# A helical minibinder against an Alistipes protein domain

The target was a large polyvalent protein associated domain-containing protein from Alistipes, and the sequence used may represent a single domain of it.

Target sequence: MYTVSPELYRETAARLCDALDGEAYYSGSLEFPFDGMECRLVASVIVYRRREVAPEGRTEPISDLVPVWWEFHTVGDEGECLNDFSFAEMTRYLL

Starting sequence of the 91-residue minibinder: STKKERQRLLKKKIQAVRREKENELNAKALVAYGKSEAKVARARKEAGGPSPELEAEIARIRGKLRVEVERINQEGLRQIRARAAELVAQN

Predicted structure:
């Protein structure tokens, strides 16, 4: 079993945040290399945002992610391996 | 057919079941989400402006949605596992 590192959570969260691109409901998949593996996140997510006023104007940072469905796959040299990815843990790196 | 070919076909069948179930789950979740957001909109209208009490009520509404979405997901996972087990047994 592959133990998901904080660095992999951060990478996944960053890529998901970019893919969300202001959407309130996201459904899609992300693939990226990490630590010699091919990683893939398949997710459908409800995105809640909070309207904030800042010196540079109004912003809408993500305040919560509610996963409807998700799968996280790690594929190494010997094929797909089990992992302990937690969507909830990943969201800590966004909020 | 060869063992490899049979396993490849089985994997494709299981993937198709998963995709179909995901579409069903997304549809159910969108309905639940729409109802939840309608409740939030009503709460905001009734409050007439921001307040700690409004934020607590919104959190309560969204907490109920989170529970419902989890139930939808868990039932979908059970159905996928059951169908996959049937396909394995048939192959």
């Amino acid at each position: 079993m592959y133990t998901v590192s904080p660095e992999l959570y951060r990478e996944t969260a960053a890529r998901l945040c970019d893919a969300l691109d202001g959407e309130a409901y996201y459904s899609g998949s992300l693939e990226f290399p990490f630590d010699g593996m091919e990683c893939r996140l398949v997710a459908s997510v409800i995105v809640y945002r909070r309207r904030e006023v800042a010196p540079e104007g109004r912003t809408e940072p993500i305040s919560d992610l509610v996963p409807v469905w998700w799968e996280f796959h790690t594929v190494g040299d010997e094929g797909e391996c089990l992992n302990d990815f937690s969507f909830a843990e990943m969201t800590r790196y966004l909020l | 057919s060869t063992k490899k070919e049979r396993q490849r076909l089985l994997k494709k069948k299981i993937q198709a079941v998963r995709r179909e179930k995901e579409n069903e789950l997304n549809a159910k979740a969108l309905v639940a989400y729409g109802k939840s957001e309608a409740k939030v909109a009503r709460a905001r209208k009734e409050a007439g402006g921001p307040s700690p009490e409004l934020e607590a009520e919104i959190a309560r509404i969204r907490g109920k949605l989170r529970v419902e979405v989890e139930r939808i997901n868990q039932e979908g996972l059970r159905q996928i596992r059951a169908r996959a087990a049937e396909l394995v047994a048939q192959n």

The site lay almost entirely on the target's β-strands. It included the aromatic residues Tyr25, Tyr48, Trp69 and Trp70, the aliphatic Val42, Ile46, Val66 and Val68, the polar Ser27 and Ser44, and the acidic Asp64 and Glu71. The binder faced this surface with two helices.

Each candidate carried one substitution and was compared with the working design, meaning the best design up to that point. All structures and binding outcomes described here were predicted by computation, and none was measured.

## The middle of the site: target Tyr25, Val68 and Trp69

Binding by the V69W candidate was predicted to trail that of the working design, which at this stage was the starting sequence. Binder Val69, on helix 2, had rested against target Val66 and Val68. With tryptophan there, the binder could not be placed reliably, so there were no new contacts to interpret. The indole may have been too large for a space suited to valine, and Val69 was kept.

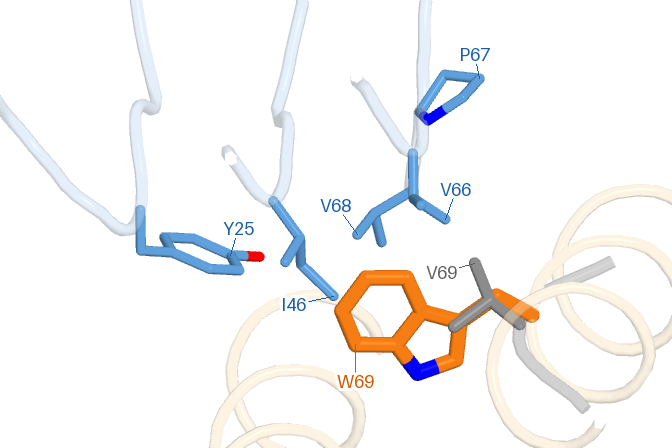
V69W laid onto the earlier design's pose, with the old side chain in gray, the new one in orange, and target Tyr25, Ile46, Val66, Pro67 and Val68 in blue. Throughout, dashed lines are the polar contacts of just the one model drawn; the description keeps to bonds found in a majority of the models.

For L25F, the predicted outcome was a loss of affinity. Binder Leu25, on helix 1, had lain against target Trp69, whereas the phenylalanine candidate gave no trustworthy binding geometry. Aromatic rings can stack well, but a rigid ring needs room and the proper angle, which this position perhaps did not offer. The substitution was dropped.

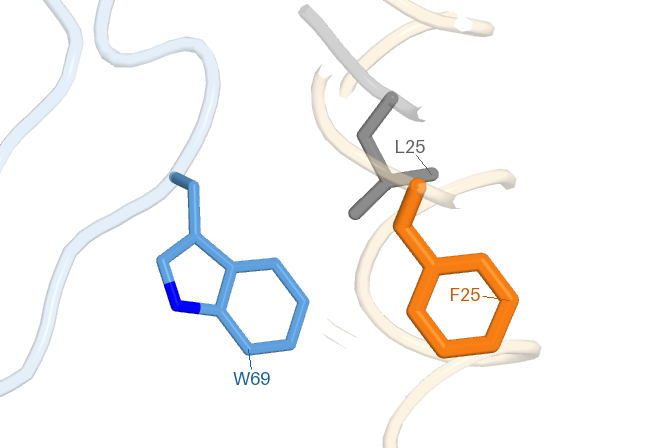
L25F on the binder, beside target Trp69.

The L30V candidate, modelled in complex with the target, was seemingly a weaker binder. Leu30 on binder helix 1 had contacted target Tyr25, and with valine the placement of the binder became uncertain. The shorter side chain may have failed to reach the tyrosine ring. The starting sequence remained the working design.

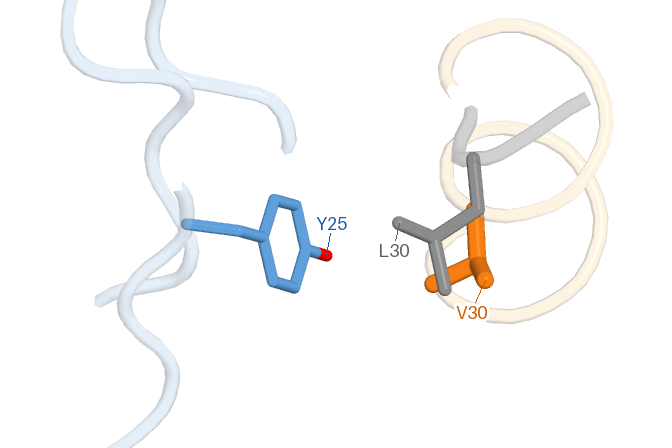
L30V on the binder, beside target Tyr25.

Of the two, the working design and the N73R candidate, the better predicted binder was by far the candidate. Asn73 on binder helix 2 had made a hydrogen bond to the backbone of target Val68. Arginine instead lay against both Val68 and Trp69, and binder Arg66 gained a hydrogen bond to the backbone of target Leu65. Arginine's long aliphatic stem and flat guanidinium group suit nonpolar and aromatic surfaces, so broader coverage of this strand plausibly explained the gain. N73R was carried forward.

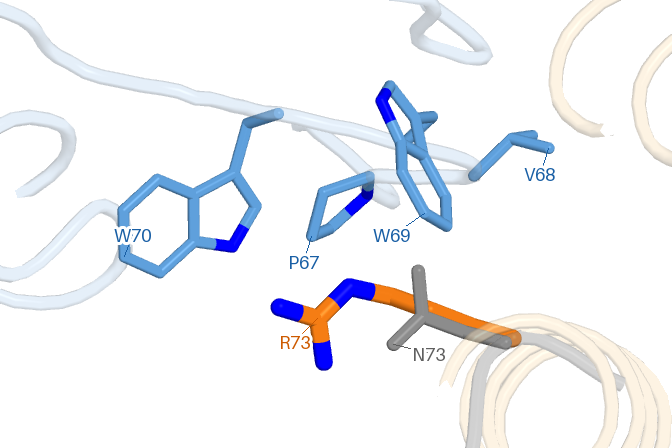
N73R with target Pro67, Val68, Trp69 and Trp70.

## The flanks: target Tyr48 and Glu71

Predicted binding by the R62I candidate fell below that of the working design. Arg62 on binder helix 2 had leaned on target Tyr48, and isoleucine did the same. The tyrosine even gained a hydrogen bond from binder Ser36 and a contact with binder Leu65. The contacts therefore did not explain the loss, and Arg62 stayed.

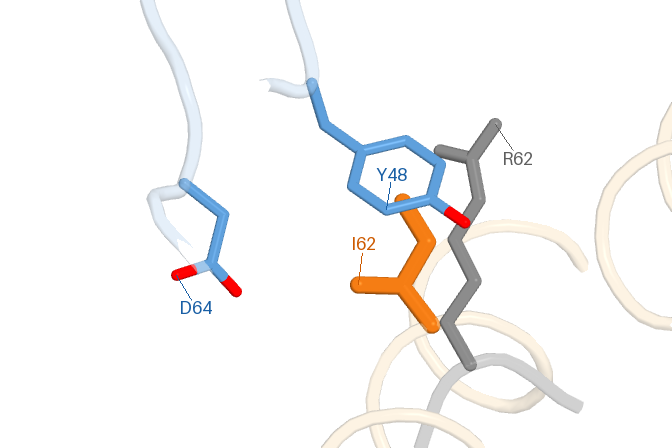
R62I with target Tyr48 and Asp64.

For E22R, the computed outcome was a gain of affinity. Glu22 on binder helix 1 had touched target Trp69 while holding its negative charge close to target Glu71. Arginine kept the tryptophan contact, reached target Val42 and formed a salt bridge with Glu71. Elsewhere, binder Tyr33 lost contact with target Tyr48, and binder Arg66 lost its backbone hydrogen bond. Replacing a repelling charge with a complementary one probably outweighed those losses, and E22R joined N73R in the working design.

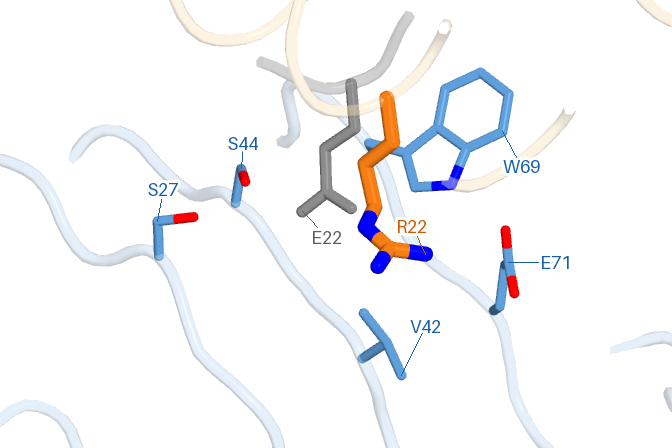
E22R among target Ser27, Val42, Ser44, Trp69 and Glu71.

## Helix 1 over target Trp69 and Tyr25

Modelled with the target, the L25V candidate appeared to be a stronger binder. Valine at binder position 25 contacted target Trp69, as leucine had. Binder Arg66 regained its hydrogen bond to the backbone of target Leu65, while binder Arg18 lost a salt bridge with target Glu71. This exchange did not clearly account for the gain, although the earlier phenylalanine result also suggested that a compact side chain fitted best beside the tryptophan. L25V was adopted alongside E22R and N73R.

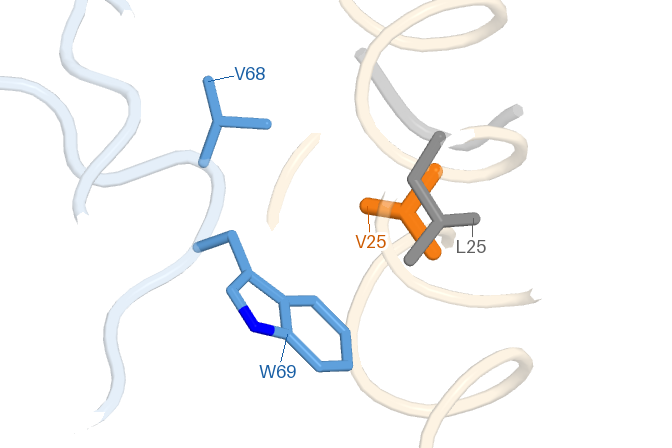
L25V with target Val68 and Trp69.

Between the working design and the L30F candidate, neither was predicted to be the better binder. Phenylalanine took over the contact between binder Leu30 and target Tyr25, with no changes elsewhere. The position evidently had room for a ring but drew no benefit from it, so leucine was retained.

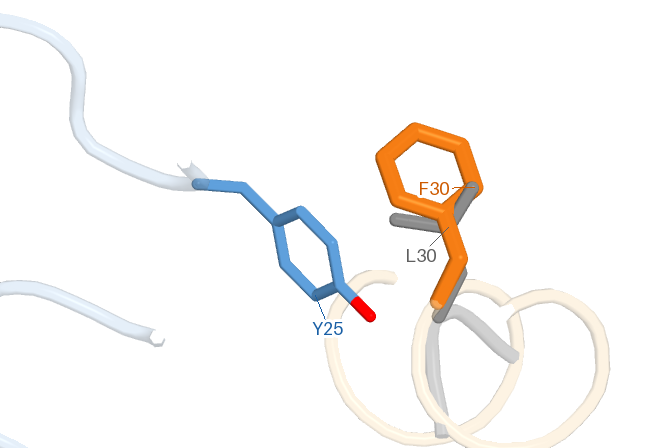
L30F on the binder, next to target Tyr25.

Predicted binding by the R22K candidate resembled that of the working design. Lysine at binder position 22 still touched target Trp69 but lacked arginine's contact with Val42 and its salt bridge with Glu71. Binder Arg18 paired with that glutamate instead, and binder Asn26 lost a backbone hydrogen bond with target Tyr25. The earlier gain at position 22 may thus have owed more to removing the negative charge than to any particular salt bridge. Arg22 was kept.

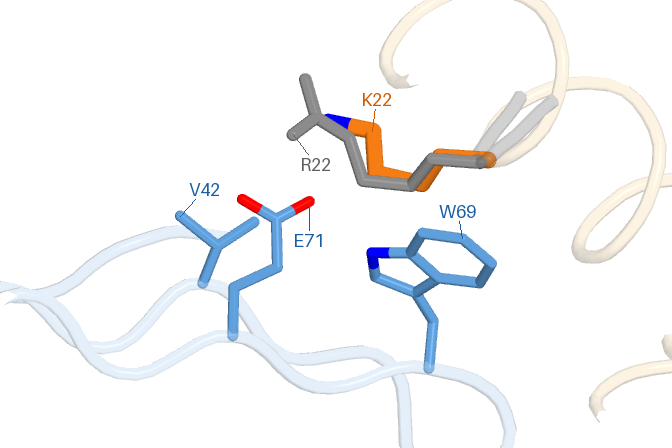
R22K with target Val42, Trp69 and Glu71.

## Along helix 2

For R66K, the prediction was no appreciable change in affinity. Binder Arg66 had formed a salt bridge with target Asp64, a hydrogen bond to the backbone of target Leu65 and a contact with target Val66. Lysine, also long and positively charged, preserved all but the hydrogen bond, which therefore seemed to contribute little. The working design was unchanged.

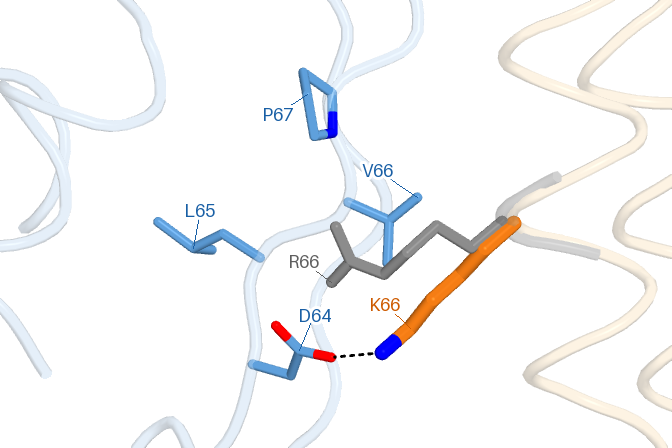
R66K with target Asp64, Leu65, Val66 and Pro67.

In the modelled complex, the I80Q candidate seemed no different as a binder. Binder Ile80 had touched target Trp69, whereas glutamine made no lasting contact with the target, and the backbone hydrogen bond from binder Arg66 also disappeared. Tolerance of a polar replacement suggested that Ile80 was peripheral to the packing around the tryptophan. The substitution was not taken up.

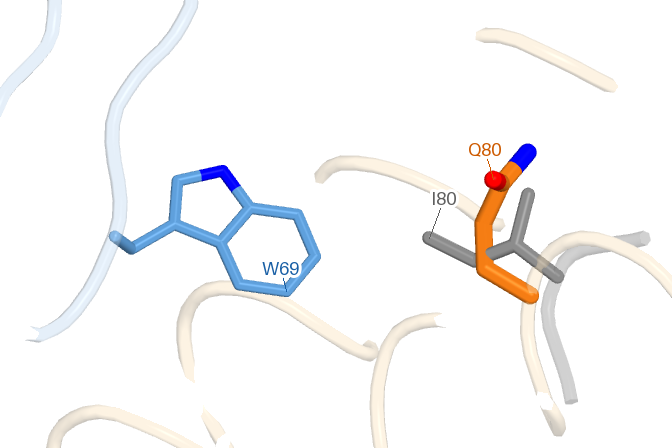
I80Q on the binder, shown with target Trp69.

Of the working design and the L65I candidate, neither came out ahead in predicted binding. Binder Leu65 only grazed target Ile46 and Tyr48, and the same was true of isoleucine. Moving the branch point of such a lightly engaged side chain probably made little difference to the interface, and leucine stayed.

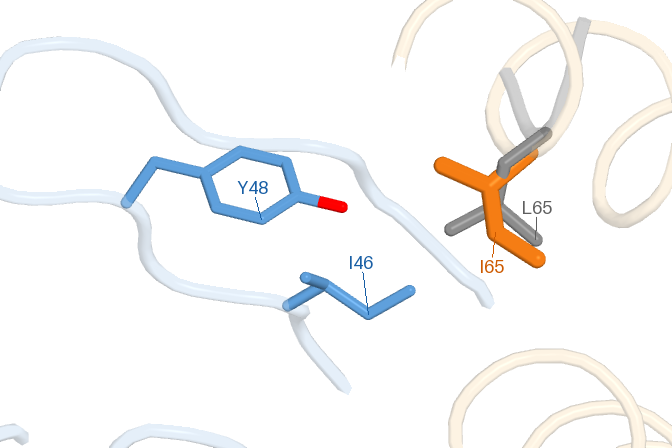
L65I on the binder, with target Ile46 and Tyr48.

## Target Tyr25 and the strand from Asp64 to Trp70

Binding by the L30I candidate was computed to be much like that of the working design. Isoleucine maintained binder Leu30's contact with target Tyr25. Binder Asn26 gained packing and a hydrogen bond with the same tyrosine, while binder Arg66 lost its backbone hydrogen bond. Leucine, isoleucine and phenylalanine all appeared large enough for position 30. Valine may have been too small, though it had been tried only in the starting sequence. Leu30 was kept.

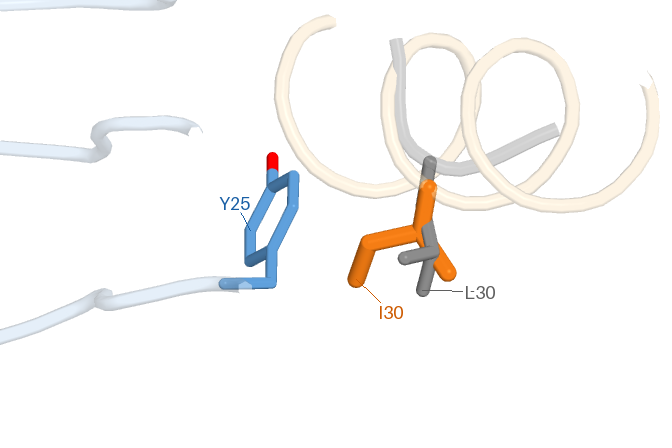
L30I on the binder, shown with target Tyr25.

For R66P, predicted affinity was essentially unchanged. Proline at binder position 66 kept the contact with target Val66 but could make neither the salt bridge to Asp64 nor the hydrogen bond to the target backbone. Binder Val69 gained contact with target Val66, binder Tyr33 shifted from target Tyr25 to Tyr48, and binder Asn26 lost its backbone hydrogen bond with Tyr25. The salt bridge seemed dispensable, or the new packing made up for it. Proline often strains a helix, but no net cost showed here. Arg66 remained.

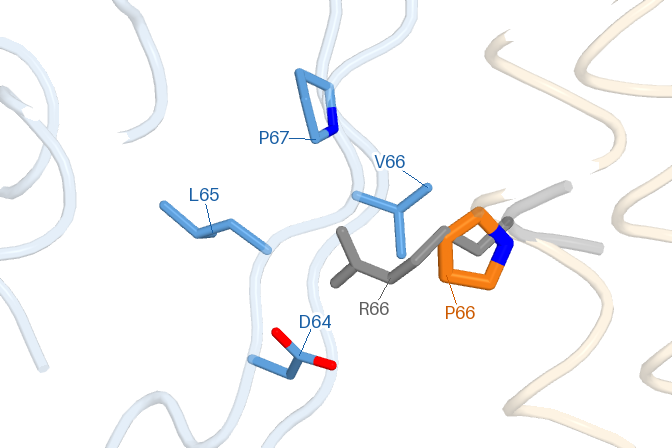
R66P beside target Asp64, Leu65, Val66 and Pro67.

The A29Y candidate, modelled against the target, appeared to be a far weaker binder. Ala29 on binder helix 1 had sat against target Val68, and tyrosine touched target Tyr25 and Ile46 as well. However, binder Asn26 lost its backbone hydrogen bond with Tyr25, binder Tyr33 lost contact with that ring, and binder Arg66 lost its backbone hydrogen bond. The same losses had been tolerated with R66P, so they were unlikely to be the whole cause. More plausibly, the bulky ring crowded a spot where the helix approached the sheet closely. Alanine was retained.

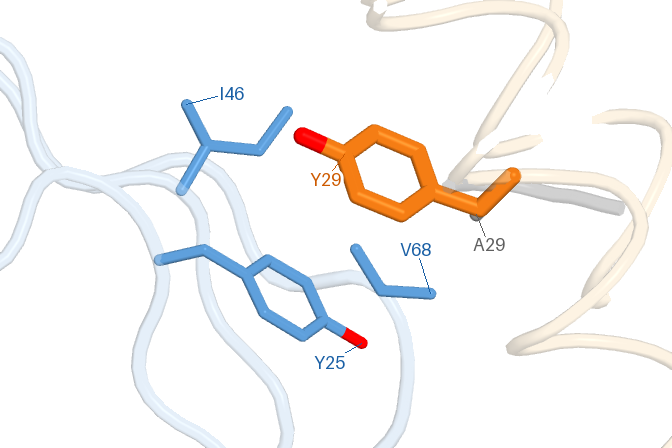
A29Y with target Tyr25, Ile46 and Val68.

Between the working design and the I80Y candidate, the prediction favored neither as a binder. Tyrosine gave up binder Ile80's contact with target Trp69 and found no consistent partner. Binder Arg18 meanwhile gained a salt bridge with target Glu71 and a contact with target Leu82. As with glutamine, position 80 appeared to matter little, and the working design stood.

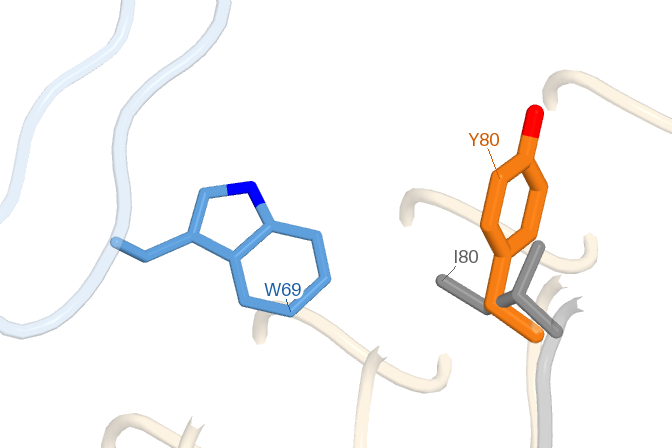
I80Y on the binder, with target Trp69.

Binding by the R73I candidate was predicted to be weaker than that of the working design. Binder Arg73 had by now spanned target Val68, Trp69 and Trp70, while isoleucine reached only Val68. Binder Arg18 gained a salt bridge with target Glu71, and binder Arg66 lost its backbone hydrogen bond. Like the original asparagine, isoleucine missed the tryptophans, which suggested that reaching them mattered more than hydrophobicity alone. Arg73 was kept.

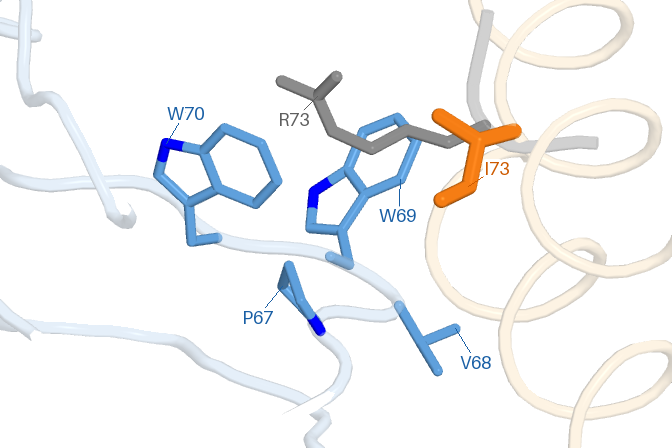
R73I beside target Pro67, Val68, Trp69 and Trp70.

For N26D, the computed outcome was about the same affinity. Asn26 on binder helix 1 had made a backbone hydrogen bond with target Tyr25 and a hydrogen bond to target Ser44. Aspartate bonded to Tyr25, Ser27 and Ser44, and binder Arg18 again paired with target Glu71. The cost of stripping water from a charged group may have offset the added bonding. The substitution was not carried forward.

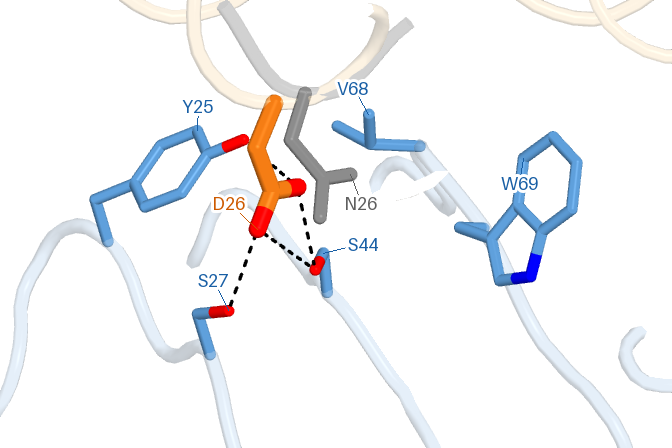
N26D among target Tyr25, Ser27, Ser44, Val68 and Trp69.

## The whole interface

The best design overall carried E22R, L25V and N73R. It was predicted to bind far better than the starting sequence, and its interface was modelled with confidence.

Final sequence: STKKERQRLLKKKIQAVRREKRNEVNAKALVAYGKSEAKVARARKEAGGPSPELEAEIARIRGKLRVEVERIRQEGLRQIRARAAELVAQN

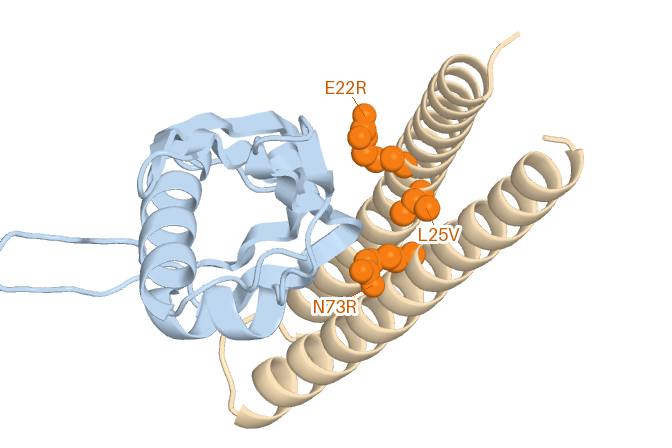
The whole final complex, with the target in pale blue, the binder in pale orange and the side chains changed by E22R, L25V and N73R as orange spheres.

The predictions favored a binder that gathered around target Val68 and Trp69. The largest gain came from arginine at binder position 73, long enough to lie across the valine and reach the tryptophans. On helix 1, they favored a compact valine at position 25 and a positive residue, arginine or lysine, at position 22 near target Glu71. Beside target Tyr25, binder position 30 accepted leucine, isoleucine or phenylalanine, and position 26 accepted asparagine or aspartate as a hydrogen-bonding partner. Arginine was preferred to isoleucine at binder position 62, while positions 65, 66 and 80 tolerated the substitutions tried.

The predictions disfavored a negative charge at binder position 22, shorter side chains at 73 and, in the starting sequence, valine at 30. They also disfavored aromatic bulk in place of the aliphatic residues facing target Val68 and Trp69, at binder positions 25, 69 and especially 29, where a small alanine did far better than a tyrosine that touched more of the target.